# Side-chain changes in a minibinder against Friedmanniella matrixin

Target, matrixin from Friedmanniella (possibly a single domain): MRTSLVALASFLTVLASSLLTTPGAEAAITSVYWPEDVVYVQDLTAGLRTADGSPVWPVKAAAERWDDANPVDFRYTTKACPTGAQCVVVRQAELAAPVVGSGATGRSGPDIVSAAVVLDTTFGRTNGPTRRRNVVCHELGHTLGLQHSPGSCMTSHVTDERYPSKADIKNLVALYGHR

Starting binder, 68 residues: DEEEENIEKIFKQLLEAYKDLLWSFLKKKKKNGKEFEFEMDLYMFPGTKEEEKMKEMLQEYLKKMQKV

Structure prediction before any mutation:
């Protein structure tokens, strides 16, 4: 009896690394989402322009790309979000190297209740439009409840990927199917 | 230590950049009486040695903030 319990416990400890250790972390989604369909994207960076007159941060284009193929309706605005609306605020600020961007959510149970994106001033001045699009696309994806995923703008580190992938869209559909 | 000074600078700049979001979040937490969580991602180039330390320190800071 004592020997059987010790052997069982030892066996379960070794093999229970597959039972007690969480098998694979969630690869691409969280368990939180915006409870309503419409999410405003307030772009406080819209006045920042490159020498050719294009926006430094392509927030509108990135938000529209996420909107085209997902259950959430991103609505771009340069004005304050309506009172009580679901809102992502996008701003530029100086972040210390090596951080080039950040996305954050406030959450209550399964609900995202607030979100913001901060885009690095120095990165925006020193990098080209492909990399600036990558950062905006990436951070907006986080505000929808996505985690990292390879082969798209949701890759865990800065790349030249400008767009969500089909896999990202499937992840959004799966996440928002729980709503 | 230069690495720790850089991490502290990043924290201070993120806190300043997010202060309005954090303030809004705290007001909603007080009003509703429910537990609120704050989640943040840091985006950077691959191969940065500071990344692991920054994520650990950020997680500890966020846990401290969520107790308030």

The binder's strand pairs with the target's strand running from Val100 to Arg107, beside the target's His138, Glu139 and His142. Its first helix lies over the neighbouring target strands, and the loop after its strand reaches the target's Pro98, His157 and Val158. All structures and binding changes here are computed predictions, not measurements.

Each trial alters the current lead, and only changes that improve on it are carried forward. Changed residues belong to the binder, and the residues they touch belong to the target.

## 1. Positions 9 and 46

This trial puts methionine in place of Lys9, a helix residue resting on Ala96, and glutamine in place of Pro46, a loop residue against His157. Is the variant predicted to bind worse?

Result: No, about equally, so the starting design stays. Gln46 adds a hydrogen bond to His157, while Met9 only grazes Ala96. The effects may cancel, or both may be small.

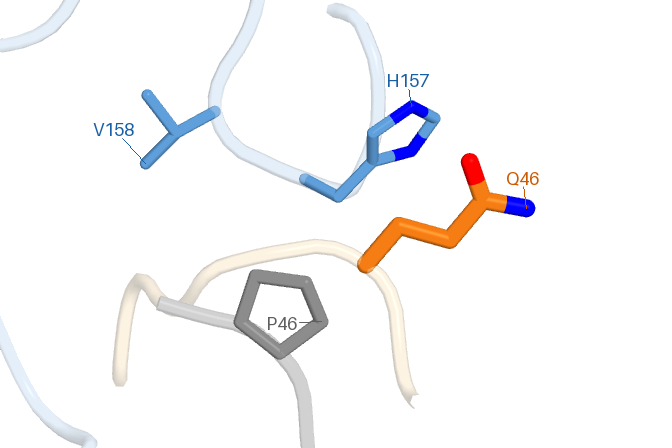
Glutamine in place of Pro46 near the target's His157 and Val158, with the old side chain gray, the new one orange and target residues blue. The close-ups each come from a single predicted structure, whose polar contacts are dashed; the text follows the consensus of the predictions, so the two can differ.

## 2. Position 42

Glutamate goes in place of Leu42, a strand residue that brushes Gly101 and Ser102. Could this weaken the interaction?

Result: Yes, the prediction is weaker binding. No reliable pose emerges, so the contacts offer no explanation. A charge may be unwelcome this close to the paired strands.

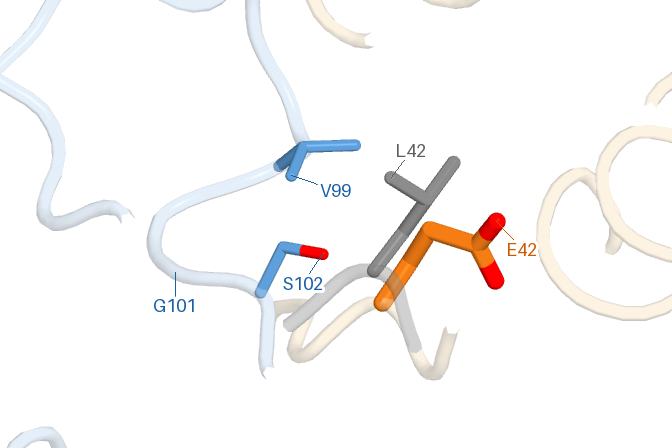
Glutamate in place of Leu42, with the target's Val99, Gly101 and Ser102.

## 3. Positions 41 and 43

Two strand residues change. Glutamate goes in place of Asp41, which hydrogen-bonds to His138, His142 and His148. Isoleucine goes in place of Tyr43, which sits among Val135, His138 and Val158 and hydrogen-bonds to Asn134 and the His157 backbone. Does this weaken predicted binding?

Result: Yes, it does. The strands stay paired, but all those side-chain hydrogen bonds disappear, and Ile43 reaches neither Asn134 nor Ser156. Either change could be responsible.

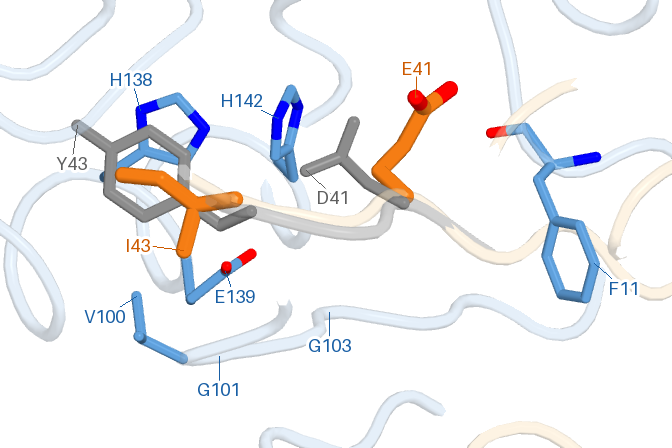
Glutamate in place of Asp41 and isoleucine in place of Tyr43, with target residues including His138, Glu139 and His142.

## 4. Position 20

Serine goes in place of Asp20, a first-helix residue that hardly reaches Arg91. Is this variant expected to bind worse?

Result: No, better, and it becomes the current lead. Ser20 has no lasting target contact, though the binder's Leu42 now rests on Val99. The benefit is probably indirect.

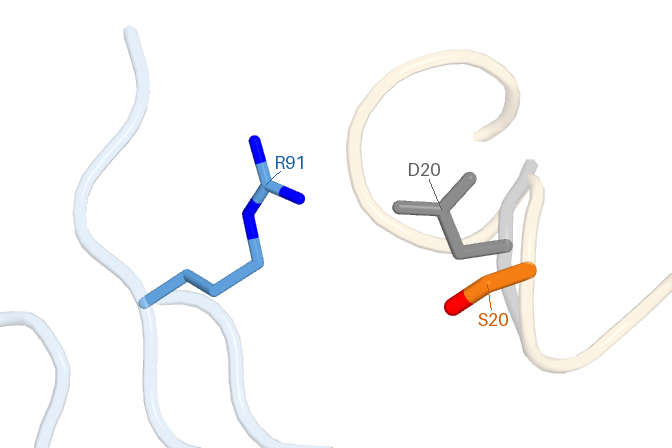
Serine in place of Asp20, with the target's Arg91.

## 5. Positions 18 and 21

In the first helix, histidine goes in place of Tyr18, which hydrogen-bonds to Ser102 and the Gly103 backbone and lies against Ala104, Ala116 and Val118. Phenylalanine goes in place of Leu21, which touches Ala116. Could the pair weaken the interaction?

Result: Unlikely; it is predicted to strengthen it, and both changes join the current lead. His18 keeps Ser102 and Val118, while Phe21 spreads over Ala104 to Gly106 and Ser114 to Ala116. These small residues plausibly offer a flat bed for a ring, with the shorter histidine leaving room, but neither change is tested alone.

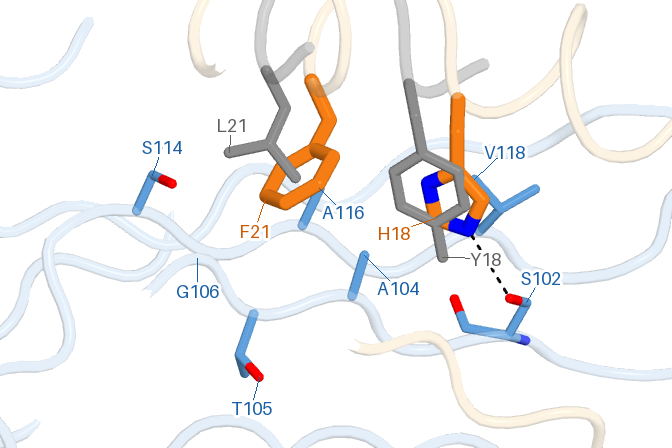
Histidine in place of Tyr18 and phenylalanine in place of Leu21, with target residues including Ser102, Ala104, Ala116 and Val118.

## 6. Position 17

Glutamate goes in place of Ala17, a helix residue that touches Val118 and hydrogen-bonds to Arg91 through its backbone. Does this weaken modelled binding?

Result: Yes, greatly. Glu17 forms a salt bridge with Arg91 and meets Ala93 and Leu95, but leaves Val118. The binder's Gln13, His18 and Phe21 each lose a contact, suggesting that the longer side chain unseats the helix.

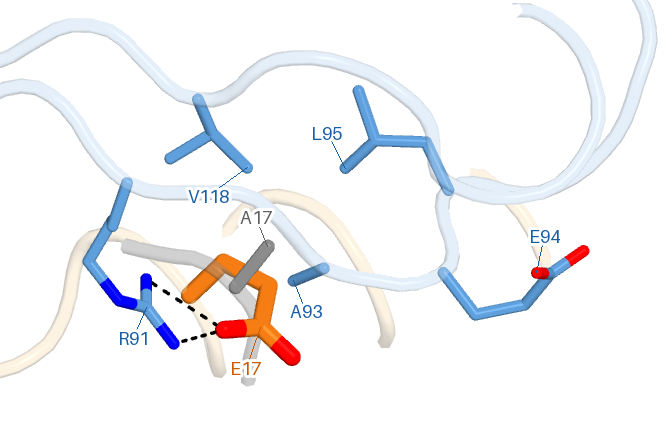
Glutamate in place of Ala17, with the target's Arg91, Ala93, Leu95 and Val118.

## 7. Positions 38 and 44

Tryptophan goes in place of Phe38, a strand residue skimming Thr105 and Gly106. Phenylalanine goes in place of Met44, a loop residue lying on Pro98 and Val99. Is the variant predicted to bind worse?

Result: Yes, worse. Both keep the same partners, while the binder's Asp41 loses its hydrogen bond to His138. The added bulk may disturb the strand, but the cause is unclear.

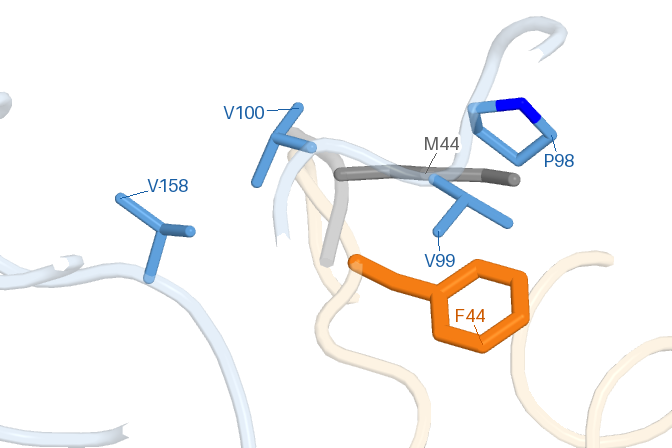
Phenylalanine in place of Met44, with the target's Pro98, Val99 and Val158.

## 8. Positions 21 and 46

Tyrosine goes in place of Phe21, which covers the patch around Ala104 and Ala116, and isoleucine in place of Pro46, beside His157. Could this weaken the interaction?

Result: Yes, it is predicted to weaken it sharply. The binder adopts a different pose, with Tyr21 on Val89 and Ile46 on Pro98. The flat patch may have no room for a hydroxyl, though the loop change could also be responsible.

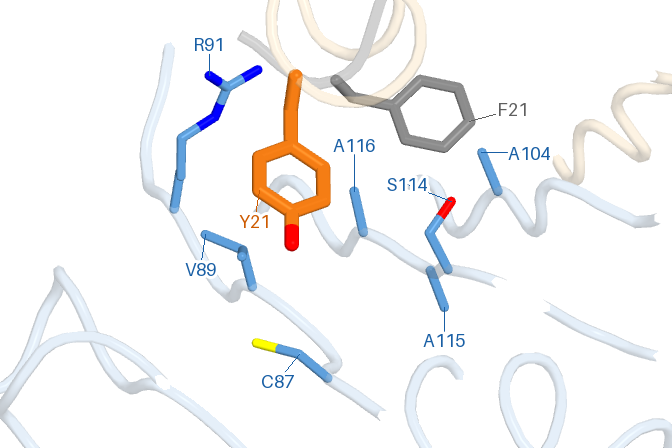
Tyrosine in place of Phe21, with target residues including Val89, Ala104 and Ala116.

## 9. Positions 35 and 54

Arginine goes in place of Glu35, a loop residue in faint contact with Arg107 and Ser108. Phenylalanine goes in place of Met54, which touches Pro98 from the second helix. Does this weaken predicted binding?

Result: Yes, by a large margin. Their own contacts are unchanged and do not explain it, though the binder's His18 and Lys28 each lose a hydrogen bond. Repulsion from the target's Arg107 or crowding around Phe54 might contribute.

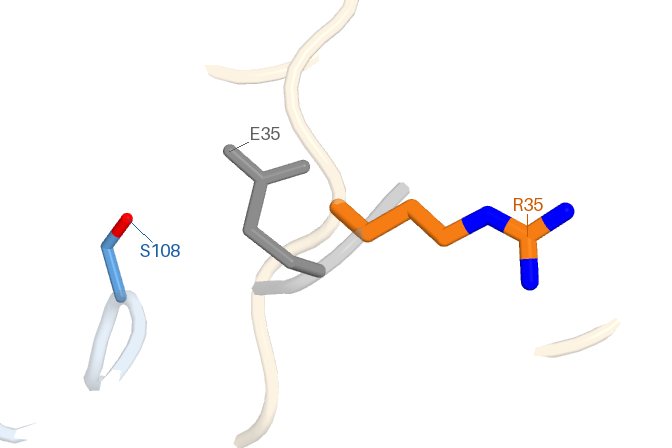
Arginine in place of Glu35, with the target's Ser108.

## 10. Position 17

Phenylalanine goes in place of Ala17, next to Arg91 and Val118. Is this variant expected to bind worse?

Result: Yes, worse. The pose shifts, and Phe17 only grazes Arg91, losing both the hydrogen bond and Val118. With a charged and an aromatic replacement both faring worse, size is the likely problem.

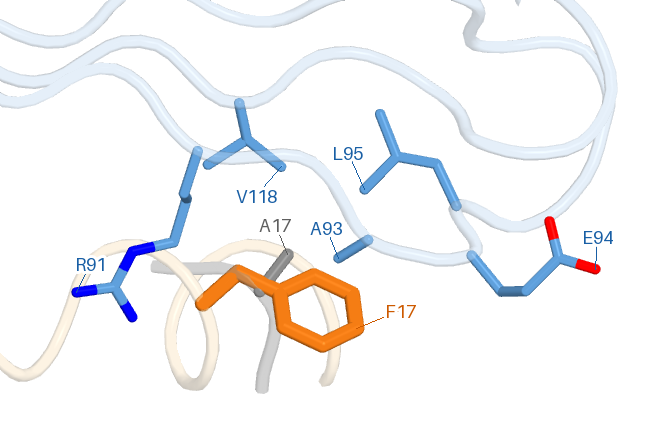
Phenylalanine in place of Ala17, with the target's Arg91, Leu95 and Val118.

## 11. Positions 41 and 65

Asparagine goes in place of Asp41, which hydrogen-bonds to His138 and His142 but lies near the negatively charged Glu139. Isoleucine goes in place of Met65, a second-helix residue with no stable target contact. Could this weaken the interaction?

Result: Unlikely; it should strengthen it, according to the prediction, and both changes join the current lead. Asn41 trades the histidine hydrogen bonds for ones to Glu139 and the Gly103 backbone. A neutral amide plausibly turns repulsion into attraction. Ile65 stays off the interface, though an indirect effect remains possible.

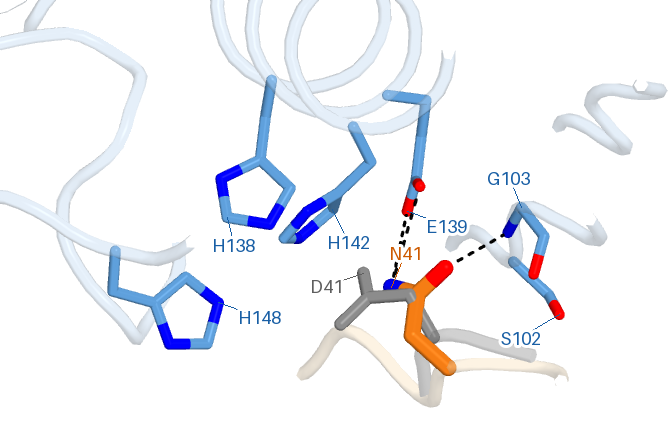
Asparagine in place of Asp41, with target residues including Gly103, His138, Glu139 and His142.

## 12. Positions 37 and 44

Isoleucine goes in place of Glu37, which pairs with Arg107 along the strand, and alanine in place of Met44, on Pro98 and Val99. Does this weaken modelled binding?

Result: Yes, severely. Both keep their backbone hydrogen bonds, but Ala44 cannot reach Val99, and Ile37 offers Arg107 no opposite charge. Either loss may matter.

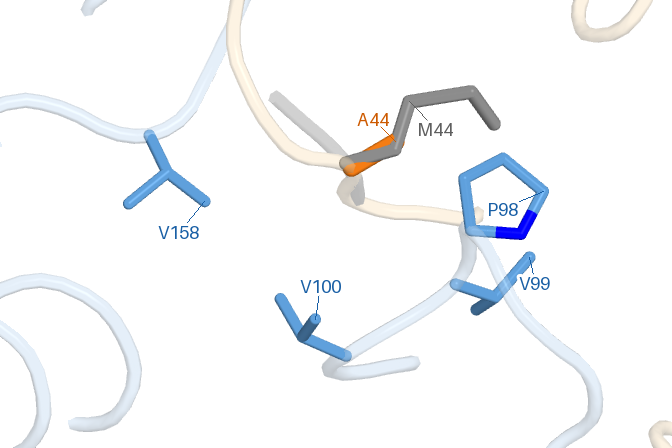
Alanine in place of Met44, with the target's Pro98, Val99 and Val158.

## 13. Positions 21 and 40

Leucine goes in place of Phe21, on the patch around Ala116, and isoleucine in place of Met40, a strand residue against Ala104. Is the variant predicted to bind worse?

Result: Yes, worse. Leu21 misses Thr105 and Ser114, and Ile40 only brushes Ser102 to Ala104. Thinner coverage from either change is a likely cause.

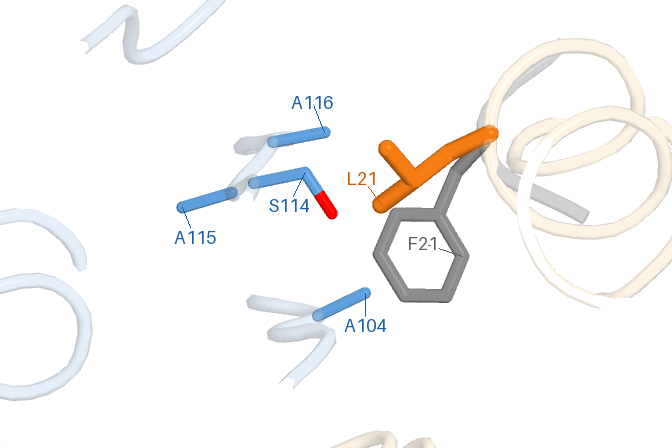
Leucine in place of Phe21, with the old binder laid onto the new pose and the target's Ala104, Ser114, Ala115 and Ala116.

## 14. Positions 36 and 43

Leucine goes in place of Phe36, a loop residue touching Ser108 and Val113. Phenylalanine goes in place of Tyr43, which hydrogen-bonds to Asn134 and the His157 backbone. Could this weaken the interaction?

Result: Unlikely; predicted binding stays similar, and the current lead stands. Leu36 lets go of Val113. Phe43 loses both side-chain hydrogen bonds but keeps most of its packing, suggesting that the ring matters more than the hydroxyl.

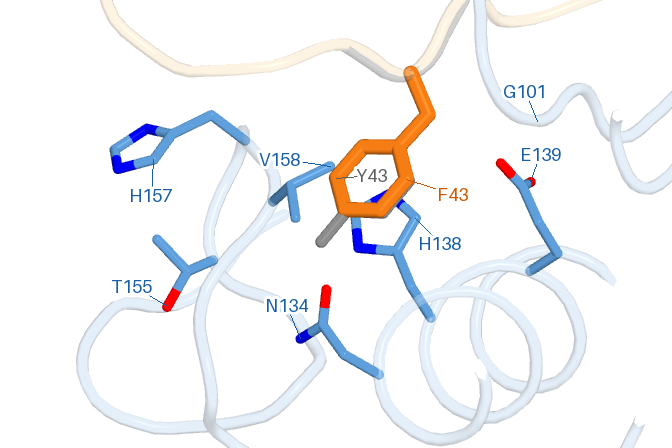
Phenylalanine in place of Tyr43, with target residues including Asn134, His138, His157 and Val158.

## 15. Positions 21 and 43

Valine goes in place of Phe21, over Ala104 and Ala116, and leucine in place of Tyr43, in the pocket by Val135 and His138. Does this weaken predicted binding?

Result: Yes, it does. Val21 touches only Ala116, and Leu43 loses Asn134, Ser156 and the side-chain hydrogen bonds. Both probably fill their sites less well than rings, though their effects cannot be separated.

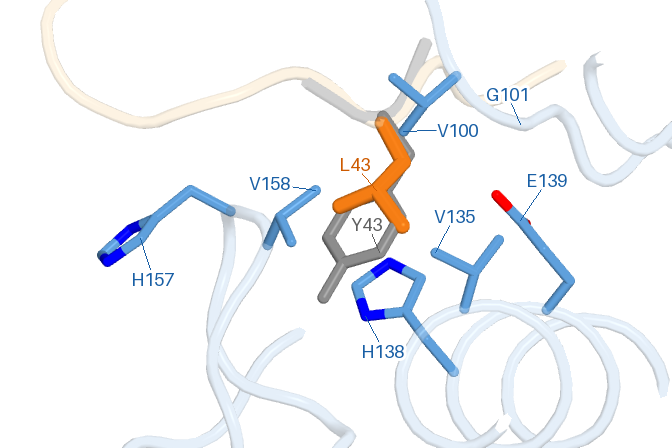
Leucine in place of Tyr43, with target residues including Val135, His138, His157 and Val158.

## What this target wants from a binder

The best design comes from trial 11 and carries His18, Ser20, Phe21, Asn41 and Ile65. Its modelled interface is confident, and it is predicted to bind far better than the starting design.

Final binder: DEEEENIEKIFKQLLEAHKSFLWSFLKKKKKNGKEFEFEMNLYMFPGTKEEEKMKEMLQEYLKKIQKV

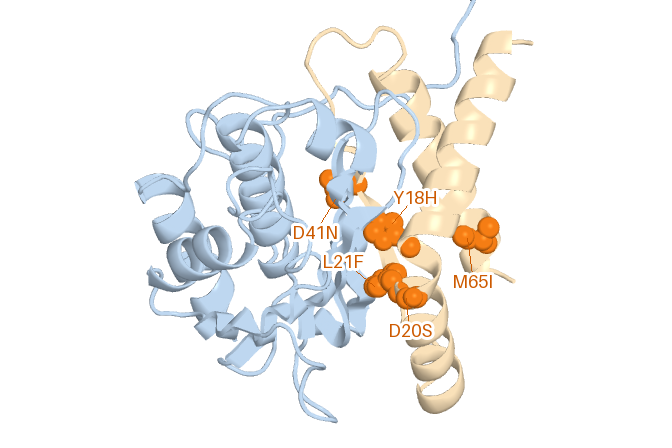
The final complex, with the target pale blue, the binder pale orange and the side chains that differ from the start as orange spheres.

The predictions favor a binder strand, positions 37 to 43, paired with the target's backbone from Val100 to Arg107. Along it, they favor a neutral amide at 41 facing the target's Glu139, leucine over glutamate at 42, and tyrosine or phenylalanine at 43 in the pocket by the target's His138. Methionine at 44 appears to suit the target's Pro98 and Val99 better than alanine or phenylalanine.

On the first helix, they favor a small residue at 17, serine over aspartate at 20, and histidine at 18 together with phenylalanine at 21, whose ring covers the target's flat patch around Ala104 and Ala116.

The clearest things to avoid are bulk at 17, even when it brings a salt bridge, and glutamate at 42. Aliphatic residues at 21 or 43, tyrosine at 21, and arginine at 35 with phenylalanine at 54 also look unfavorable, though that evidence comes only from paired changes.